# Reading an Antibody Interface, Swap by Swap

The target is the helix-turn-helix type 11 domain-containing protein.

Target sequence: MNIVDYIPVGYQNAVTRKQLCILTGLSDRKVRDLIADARRETPIINQQDSKGYYIPDTGSIIDMCALRRYVKQEEHRLKSIGWSLKAARRAAGDE

Starting binder, an antibody Fv with a heavy chain (HC) and a light chain (LC), each numbered straight through from its first residue: VH: EVQLEESGPELVRPGTSVKISCKASGYTFTRYFMGWVKQRPGHGFEWIGDINIYRGKTTNNEKFRGKAILTADTSSSTAYMQLSSLTSEDSAVYFCARNGGGTPGYGYWGQGTSVTVSS VL: DIVLTQAAFSNPVTLGASASISCRSSKSLGGDDLSELFYWYLQKPGQSPQLLIYQASSRASGAPDRFSGSGSGTDFTLRISRVEAEDVGVYYCAQRLRVRLTFGGGTKLEIK

Co-folded model of the target and the binder:
Amino acid sequence: MNIVDYIPVGYQNAVTRKQLCILTGLSDRKVRDLIADARRETPIINQQDSKGYYIPDTGSIIDMCALRRYVKQEEHRLKSIGWSLKAARRAAGDE
Amino acid sequence: EVQLEESGPELVRPGTSVKISCKASGYTFTRYFMGWVKQRPGHGFEWIGDINIYRGKTTNNEKFRGKAILTADTSSSTAYMQLSSLTSEDSAVYFCARNGGGTPGYGYWGQGTSVTVSS
Amino acid sequence: DIVLTQAAFSNPVTLGASASISCRSSKSLGGDDLSELFYWYLQKPGQSPQLLIYQASSRASGAPDRFSGSGSGTDFTLRISRVEAEDVGVYYCAQRLRVRLTFGGGTKLEIK
């Protein structure tokens, strides 16, 4: 099953994880796993405002702002992981 | 204003095919799914399927596999349903309806297309 | 697959009175989870269906505020306060589950 086939384009049409579970008949864990996997190839945004998931519409200013915020958040997380990894690699002698 | 305009009534012979159109206006066609529903007197509503316009993927009621094929043309903002191998059981009114993919359900409906299969 | 059962006719009501229309599921739709994709539609004579209620209890845009939905488990109810002549038609419940959309058989509102 490709979960992206059930995720609409645009914030106005966002679907909650609860709705996706009912719609697909899959468990909450399975839906979360499928979304995480799909995010490797497709941007899927959740603004944490209880509206749920959507694919950003490139023609929408609101959606593009949300996408840019998501990118910044993921870049920060990647940088933070890099700092932790750097210290661990030094301790392991892999520098 | 959101509008769904279906093609006109069809009078067709058994064993043939018919293609019903549903032209959308007043919104961005690719942001929504399109559903199709059959209504016969005494049989209520039967869901035929939905098409994800953006991805071009369909989800069909198994009862209509091989009977109904859902397509869309984004350049004309038009969804289509082709019914094949027509029998008298296919005589009905067919509706297209805009599907937001979640919460609102079928918020906007076409006017319906009457298909009459006559011998 | 689920089956949604409705009586073919409502209990007759006078104009201005309240009416209730019931929908029973063959499977538990339980709590608010299954209610997320539960709907009520009205088809007035000679017209296309119109969405009245989504998420079991939320009024759709354009639906008069005299319409309200409730229910959980296997029993769902549409209530119409102050019934008007324009409310005549057939009311259908519907549920989306496992991709499929299922409709009830419809209840015709009867005014005495």

Every structure and every outcome described here is a computational prediction; none of it has been measured in an assay.

## 1. LC L34I + R98Y

The LC L34I + R98Y variant binds the target worse, probably. Leu34 sits in CDR-L1, where its side chain rests against the target's Ile22. Isoleucine is just as greasy, but its differently branched side chain makes only marginal contact with Ile22. Arg98, in CDR-L3, pairs through its backbone with the target's Ile22 and Leu23 and lies against Gly25; Tyr98 keeps all of that. The weakened contact at position 34 is therefore the more visible change, though the two swaps are not separated here. The starting design remains the reference.

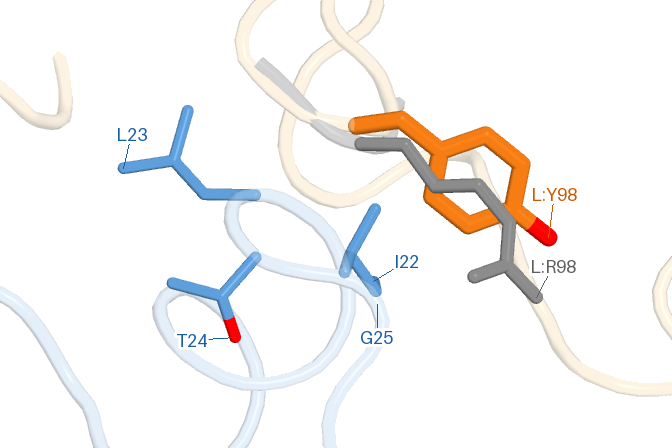
Close-up of LC R98Y, with the old side chain in gray, the new one in orange, and the target's Ile22, Leu23, Thr24 and Gly25 in blue. Throughout, dashed lines are the polar contacts of just the one model drawn; the discussion ignores those that don't recur across predictions.

## 2. HC Y32R + LC R98F

The HC Y32R + LC R98F variant's grip on the target is predicted to be far looser than before. In the reference, Tyr32 of CDR-H1 lays its ring against the target's Asn13, while LC Arg98 holds the target's Ile22 and Leu23 through backbone hydrogen bonds. The model settles on no trustworthy placement for the variant, so there are no new contacts to compare. Arginine removes an aromatic ring and adds a positive charge at position 32, which may be part of the problem, but the pair cannot be split into separate effects. The reference is unchanged.

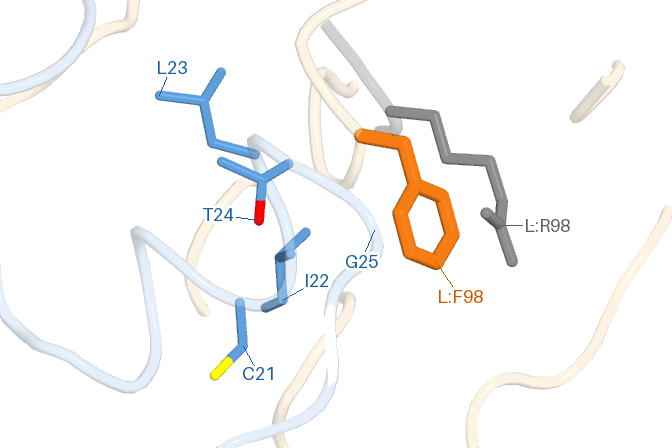
Close-up of LC R98F, with the variant laid onto the earlier design's pose and the target's Cys21, Ile22, Leu23, Thr24 and Gly25 drawn.

## 3. LC L34G

In simulations of the complex with the target, the LC L34G variant binds far less favorably than the reference. Glycine has no side chain to offer, so the contact that Leu34 makes with the target's Ile22 disappears. The effects also reach the heavy chain: Arg31 loses its backbone hydrogen bond to the target's Asn13 and touches Val9 instead, and Phe33 no longer reaches Pro8. A likely reading is that a bulky hydrophobic side chain at LC 34 helps hold the binder in place. The reference keeps Leu34.

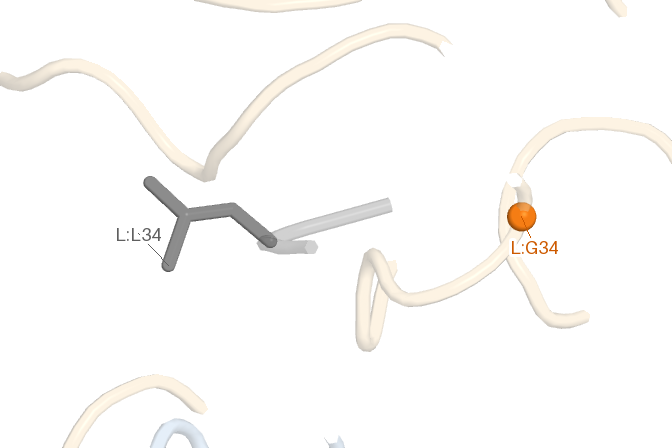
Close-up of LC L34G, with the old binder laid onto the new pose and no target residue close enough to be drawn.

## 4. HC Y32N + R55H

If HC Y32N + R55H were made, binding of this binder to the target would probably be badly compromised. Tyr32 contacts the target's Asn13, as before. Arg55, in CDR-H2, forms a salt bridge with the target's Asp5 and also lies against Val4. The variant gives no reliable pose, so its own contacts cannot be read. Histidine is smaller than arginine and usually carries less positive charge, so a weaker partner for Asp5 is a reasonable suspect. Asparagine also gives up the ring at position 32, and the two losses arrive together. Neither swap is carried forward.

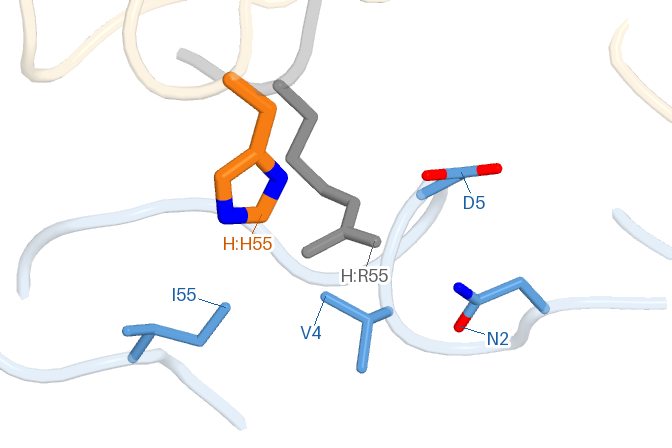
Close-up of HC R55H, with the target's Asn2, Val4, Asp5 and Ile55 drawn.

## 5. HC R31N

HC R31N is predicted to improve binding. In the reference, Arg31 of CDR-H1 makes a salt bridge with the target's Asp57 and a backbone hydrogen bond to Asn13. Asn31 keeps the backbone bond, replaces the salt bridge with a hydrogen bond to Asp57, and gains contact with Val9. A compact, polar side chain seems to suit this spot between an acid and a small hydrophobic residue, although the contacts alone would not have made the gain obvious, since a salt bridge is given up. The swap is kept, and the reference now carries Asn31.

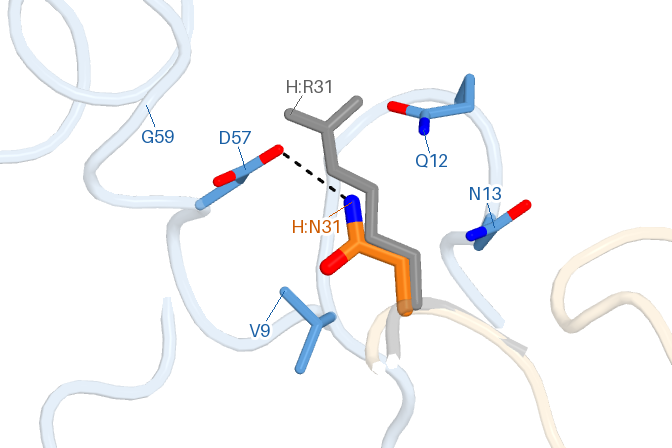
Close-up of HC R31N, with the target's Val9, Gln12, Asn13, Asp57 and Gly59 drawn.

## 6. LC R96E

Binding of the binder after LC R96E is predicted to be on par with that of the reference. Arg96 sits in CDR-L3 and touches the target's Leu23. Glutamate reverses the charge yet touches the same leucine. Because Leu23 is uncharged, the sign of the charge opposite it probably matters little. The reference keeps Arg96.

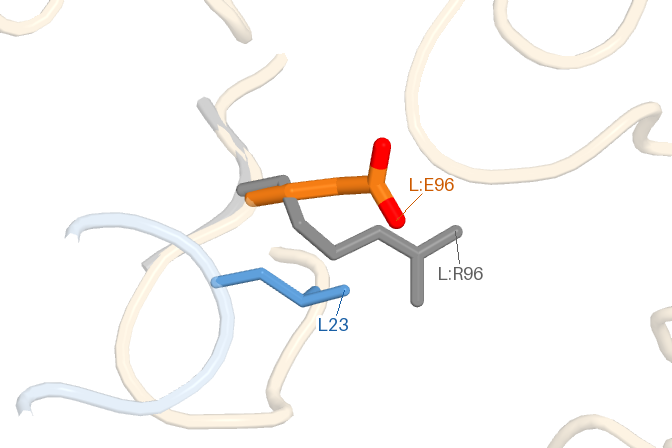
Close-up of LC R96E, with the target's Leu23 drawn.

## 7. LC L37G

The LC L37G variant binds the target worse, probably. Leu37, in CDR-L1, spreads over the target's Gln19, Ile22 and Leu23. Gly37 leaves only a faint touch on Ile22, and the neighboring LC Asp33 loses its packing against Lys18. The simplest inference is that removing the side chain uncovers a hydrophobic patch that leucine had been covering. Leu37 stays in the reference.

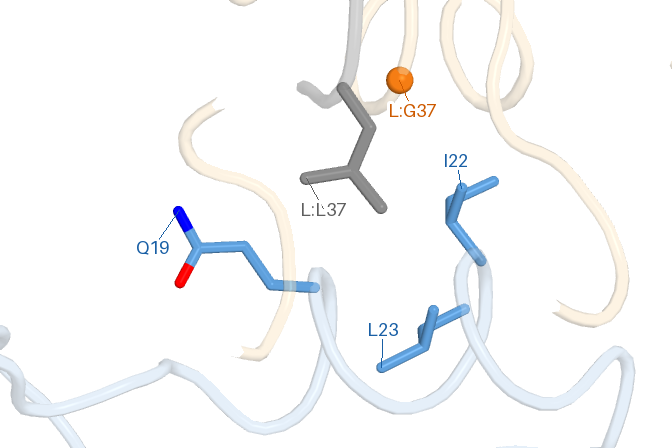
Close-up of LC L37G, with the target's Gln19, Ile22 and Leu23 drawn.

## 8. HC G101S + P104Y

The HC G101S + P104Y variant's grip on the target is predicted to be tighter than before. Both positions lie in CDR-H3 and do little in the reference: Gly101 only grazes the target's Pro8 and Val15, and Pro104 makes no lasting contact. Ser101 now hydrogen-bonds to Asn13. Tyr104 lies against Val15, Gln19 and Leu23, and its side chain hydrogen-bonds to the backbone of Tyr6. HC Tyr32 also gains a hydrogen bond to Asn13. There are costs, since LC Glu36 loses its hydrogen bond to Gln19 and LC Arg96 leaves Leu23. The new contacts plausibly outweigh them, but the two swaps share the credit. Both are carried forward in the reference.

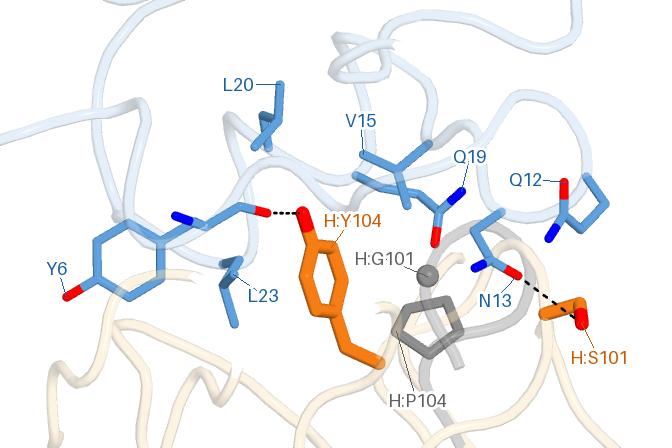
Close-up of HC P104Y and G101S, with the target's Tyr6, Gln12, Asn13, Val15, Gln19, Leu20 and Leu23 drawn.

## 9. HC Y104F + LC R98K

In simulations of the complex with the target, the HC Y104F + LC R98K variant binds about as favorably as the reference. Phe104 lacks tyrosine's hydroxyl and loses the hydrogen bond to the backbone of the target's Tyr6, but it still covers Val15, Gln19 and Leu23 and adds Leu20. Lys98 keeps the backbone pairing with Ile22 and Leu23. Elsewhere, LC Arg96 regains Leu23 while HC Phe33 loses Pro8. This hints that the ring at HC 104 matters more than its hydroxyl, with the caution that two swaps are in play. The reference keeps Tyr104 and Arg98.

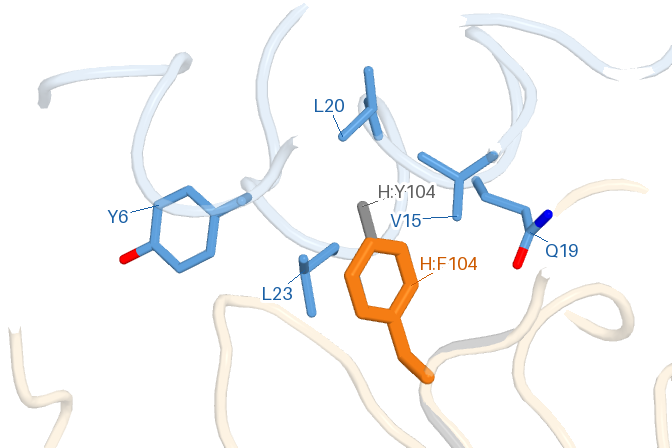
Close-up of HC Y104F, with the target's Tyr6, Val15, Gln19, Leu20 and Leu23 drawn.

## 10. HC N31R + LC L37F

If HC N31R + LC L37F were made, binding of this binder to the target would probably be compromised. Arg31 restores the salt bridge with the target's Asp57 and touches Val9 and Gln12, but the backbone hydrogen bond to Asn13 is gone. Phe37 covers the same Gln19, Ile22 and Leu23 as leucine did. Around them, HC Thr59 gains a hydrogen bond to Tyr6 and LC Glu36 one to Gln19; HC Phe33 loses Pro8, HC Tyr104 loses Gln19, and LC Asp33 shifts from Lys18 to Ile22. With gains and losses this mixed, the contacts do not settle the cause. Asn31 and Leu37 remain in the reference.

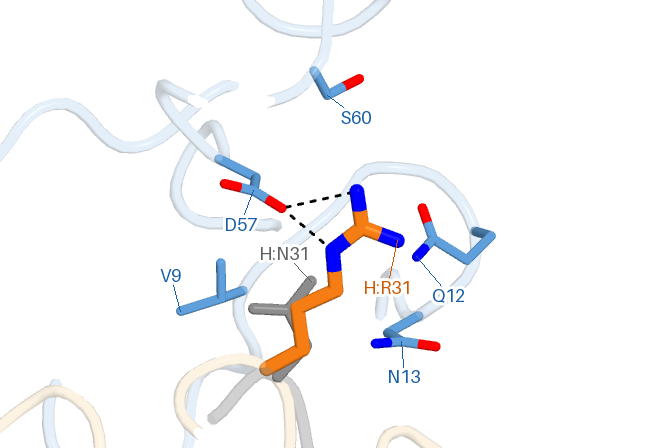
Close-up of HC N31R, with the target's Val9, Gln12, Asn13, Asp57 and Ser60 drawn.

## 11. HC R55F + LC L37E

HC R55F + LC L37E is predicted to impair binding, and by a large margin. Phe55 lies against the target's Val4 and Ile55 but cannot form the salt bridge that Arg55 has with Asp5. Glu37 touches only Ile22, losing Gln19 and Leu23, and LC Glu36 lets go of Ile22 as well. Both swaps look mismatched in polarity: a neutral ring replaces a charge facing an acid, and a charge replaces a greasy side chain facing hydrophobic residues. How much each contributes is unknown. The reference is unchanged.

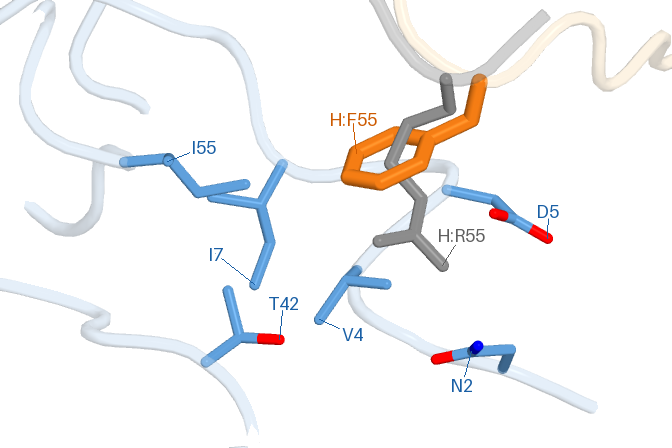
Close-up of HC R55F, with the target's Asn2, Val4, Asp5, Ile7, Thr42 and Ile55 drawn.

## 12. HC T59K

Binding of the binder after HC T59K is predicted to be on par with that of the reference. Thr59, in CDR-H2, just brushes the target's Tyr6, whereas the longer Lys59 lies against it properly. The added contact brings no predicted benefit, and the contacts do not show why. Thr59 stays.

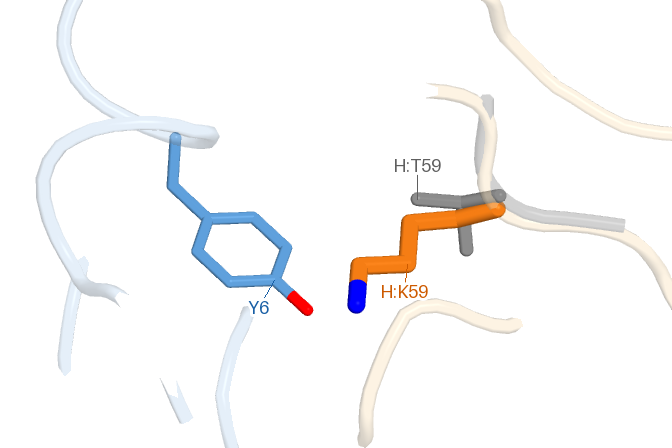
Close-up of HC T59K, with the target's Tyr6 drawn.

## 13. LC D32L + V99L

The LC D32L + V99L variant binds the target better, probably. Asp32, in CDR-L1, makes no lasting contact in the reference; Leu32 reaches the target's Ile22. Val99, in CDR-L3, touches Tyr6 and pairs through its backbone with Leu23. Leu99 keeps both contacts and extends to Met1, Leu23 and Thr24 with its larger side chain. LC Arg96 regains Leu23, while LC Asp33 loses Lys18. More hydrophobic surface against a largely hydrophobic patch is the likely theme, though the swaps are not tested apart. The reference now carries both leucines.

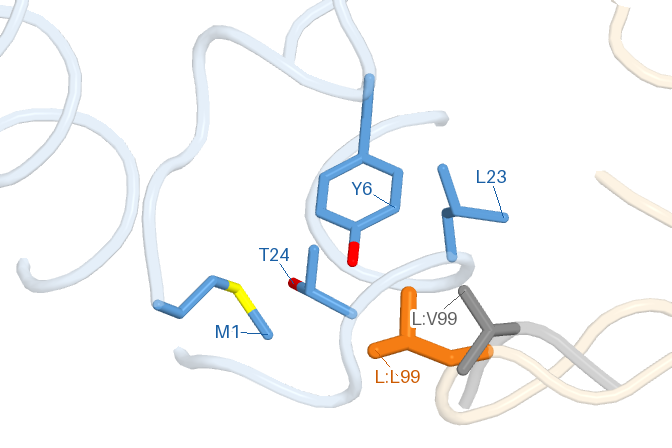
Close-up of LC V99L, with the target's Met1, Tyr6, Leu23 and Thr24 drawn.

## 14. LC S58K + L97Y

The LC S58K + L97Y variant's grip on the target is predicted to be about as tight as before. Residue 58, in CDR-L2, has no lasting contact with the target as either serine or lysine. Leu97, in CDR-L3, covers the target's Ile22, and Tyr97 does the same, presumably because its ring also offers a broad nonpolar face. Small losses appear nearby: LC Arg96 leaves Leu23, and LC Leu99 leaves Thr24. The reference keeps Ser58 and Leu97.

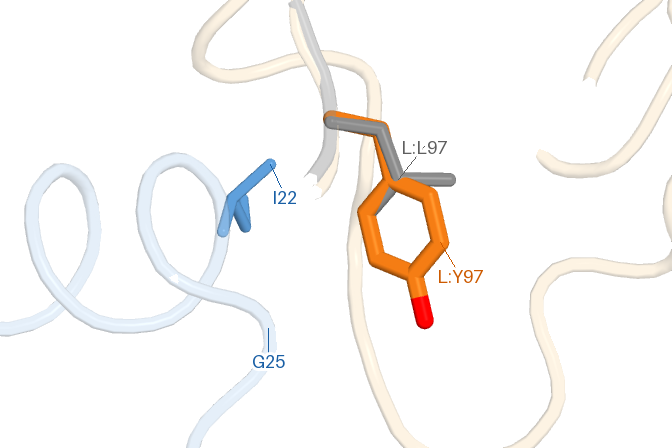
Close-up of LC L97Y, with the target's Ile22 and Gly25 drawn.

## 15. LC R98Y

In simulations of the complex with the target, the LC R98Y variant binds about as favorably as the reference. Tyr98 keeps the backbone pairing with the target's Leu23, loses the one with Ile22, and gains contact with Gly25. Since this position works mainly through its backbone, the side chain may be fairly free to vary. The result also shifts suspicion for the first trial toward L34I, although the reference has changed since then. Arg98 stays.

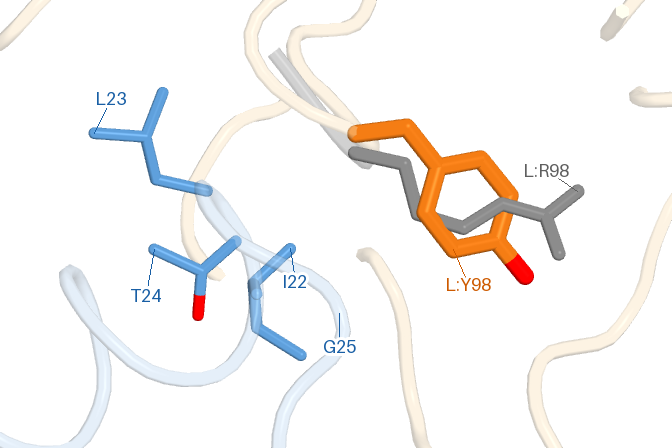
Close-up of LC R98Y, with the target's Ile22, Leu23, Thr24 and Gly25 drawn.

## The best design

The best design is the reference left by LC D32L + V99L, which also carries HC R31N, G101S and P104Y. Its binding is predicted to be far better than that of the starting binder, and its modelled interface is confident.

Final binder sequence: VH: EVQLEESGPELVRPGTSVKISCKASGYTFTNYFMGWVKQRPGHGFEWIGDINIYRGKTTNNEKFRGKAILTADTSSSTAYMQLSSLTSEDSAVYFCARNGSGTYGYGYWGQGTSVTVSS VL: DIVLTQAAFSNPVTLGASASISCRSSKSLGGLDLSELFYWYLQKPGQSPQLLIYQASSRASGAPDRFSGSGSGTDFTLRISRVEAEDVGVYYCAQRLRLRLTFGGGTKLEIK

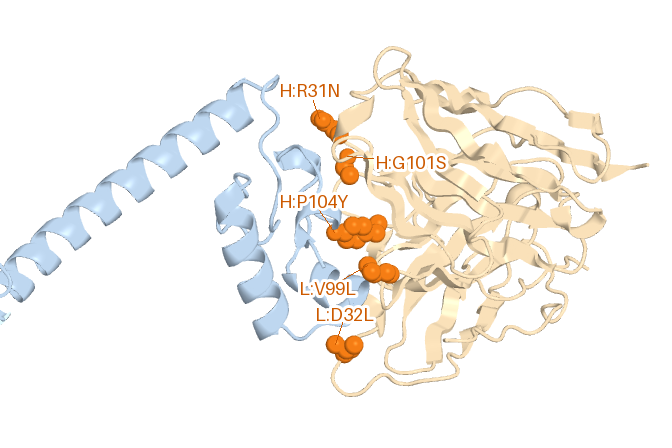
The whole final complex, with the target in pale blue, the binder in pale orange, and the side chains that differ from the start as orange spheres.

## What this target wants from a binder

The predictions favor a light chain that brings hydrophobic bulk to the target's Ile22 and Leu23. Leucine serves at LC 34 and 37, where glycine is predicted to be costly; glutamate at 37 also belongs to a much worse pair. Leucines at LC 32 and 99 are predicted to help as a pair. LC 96 and 98 look more tolerant, although phenylalanine at 98 appears in one failed pair.

The heavy chain meets a more polar surface. The predictions favor a small polar residue at HC 31, near Asp57 and Asn13, and a positive arginine at HC 55, facing Asp5. An aromatic residue seems to suit HC 104, beside Val15 and Leu23, with serine at HC 101 as its tested companion. Keeping tyrosine at HC 32 looks prudent, though its replacements, like those of Arg55, were only tried alongside other swaps.

What to avoid, then, is emptying the hydrophobic patch and, less certainly, putting a charge at its center or leaving Asp5 without a positive partner. Extra contact alone is no guarantee of a predicted gain, as HC T59K shows.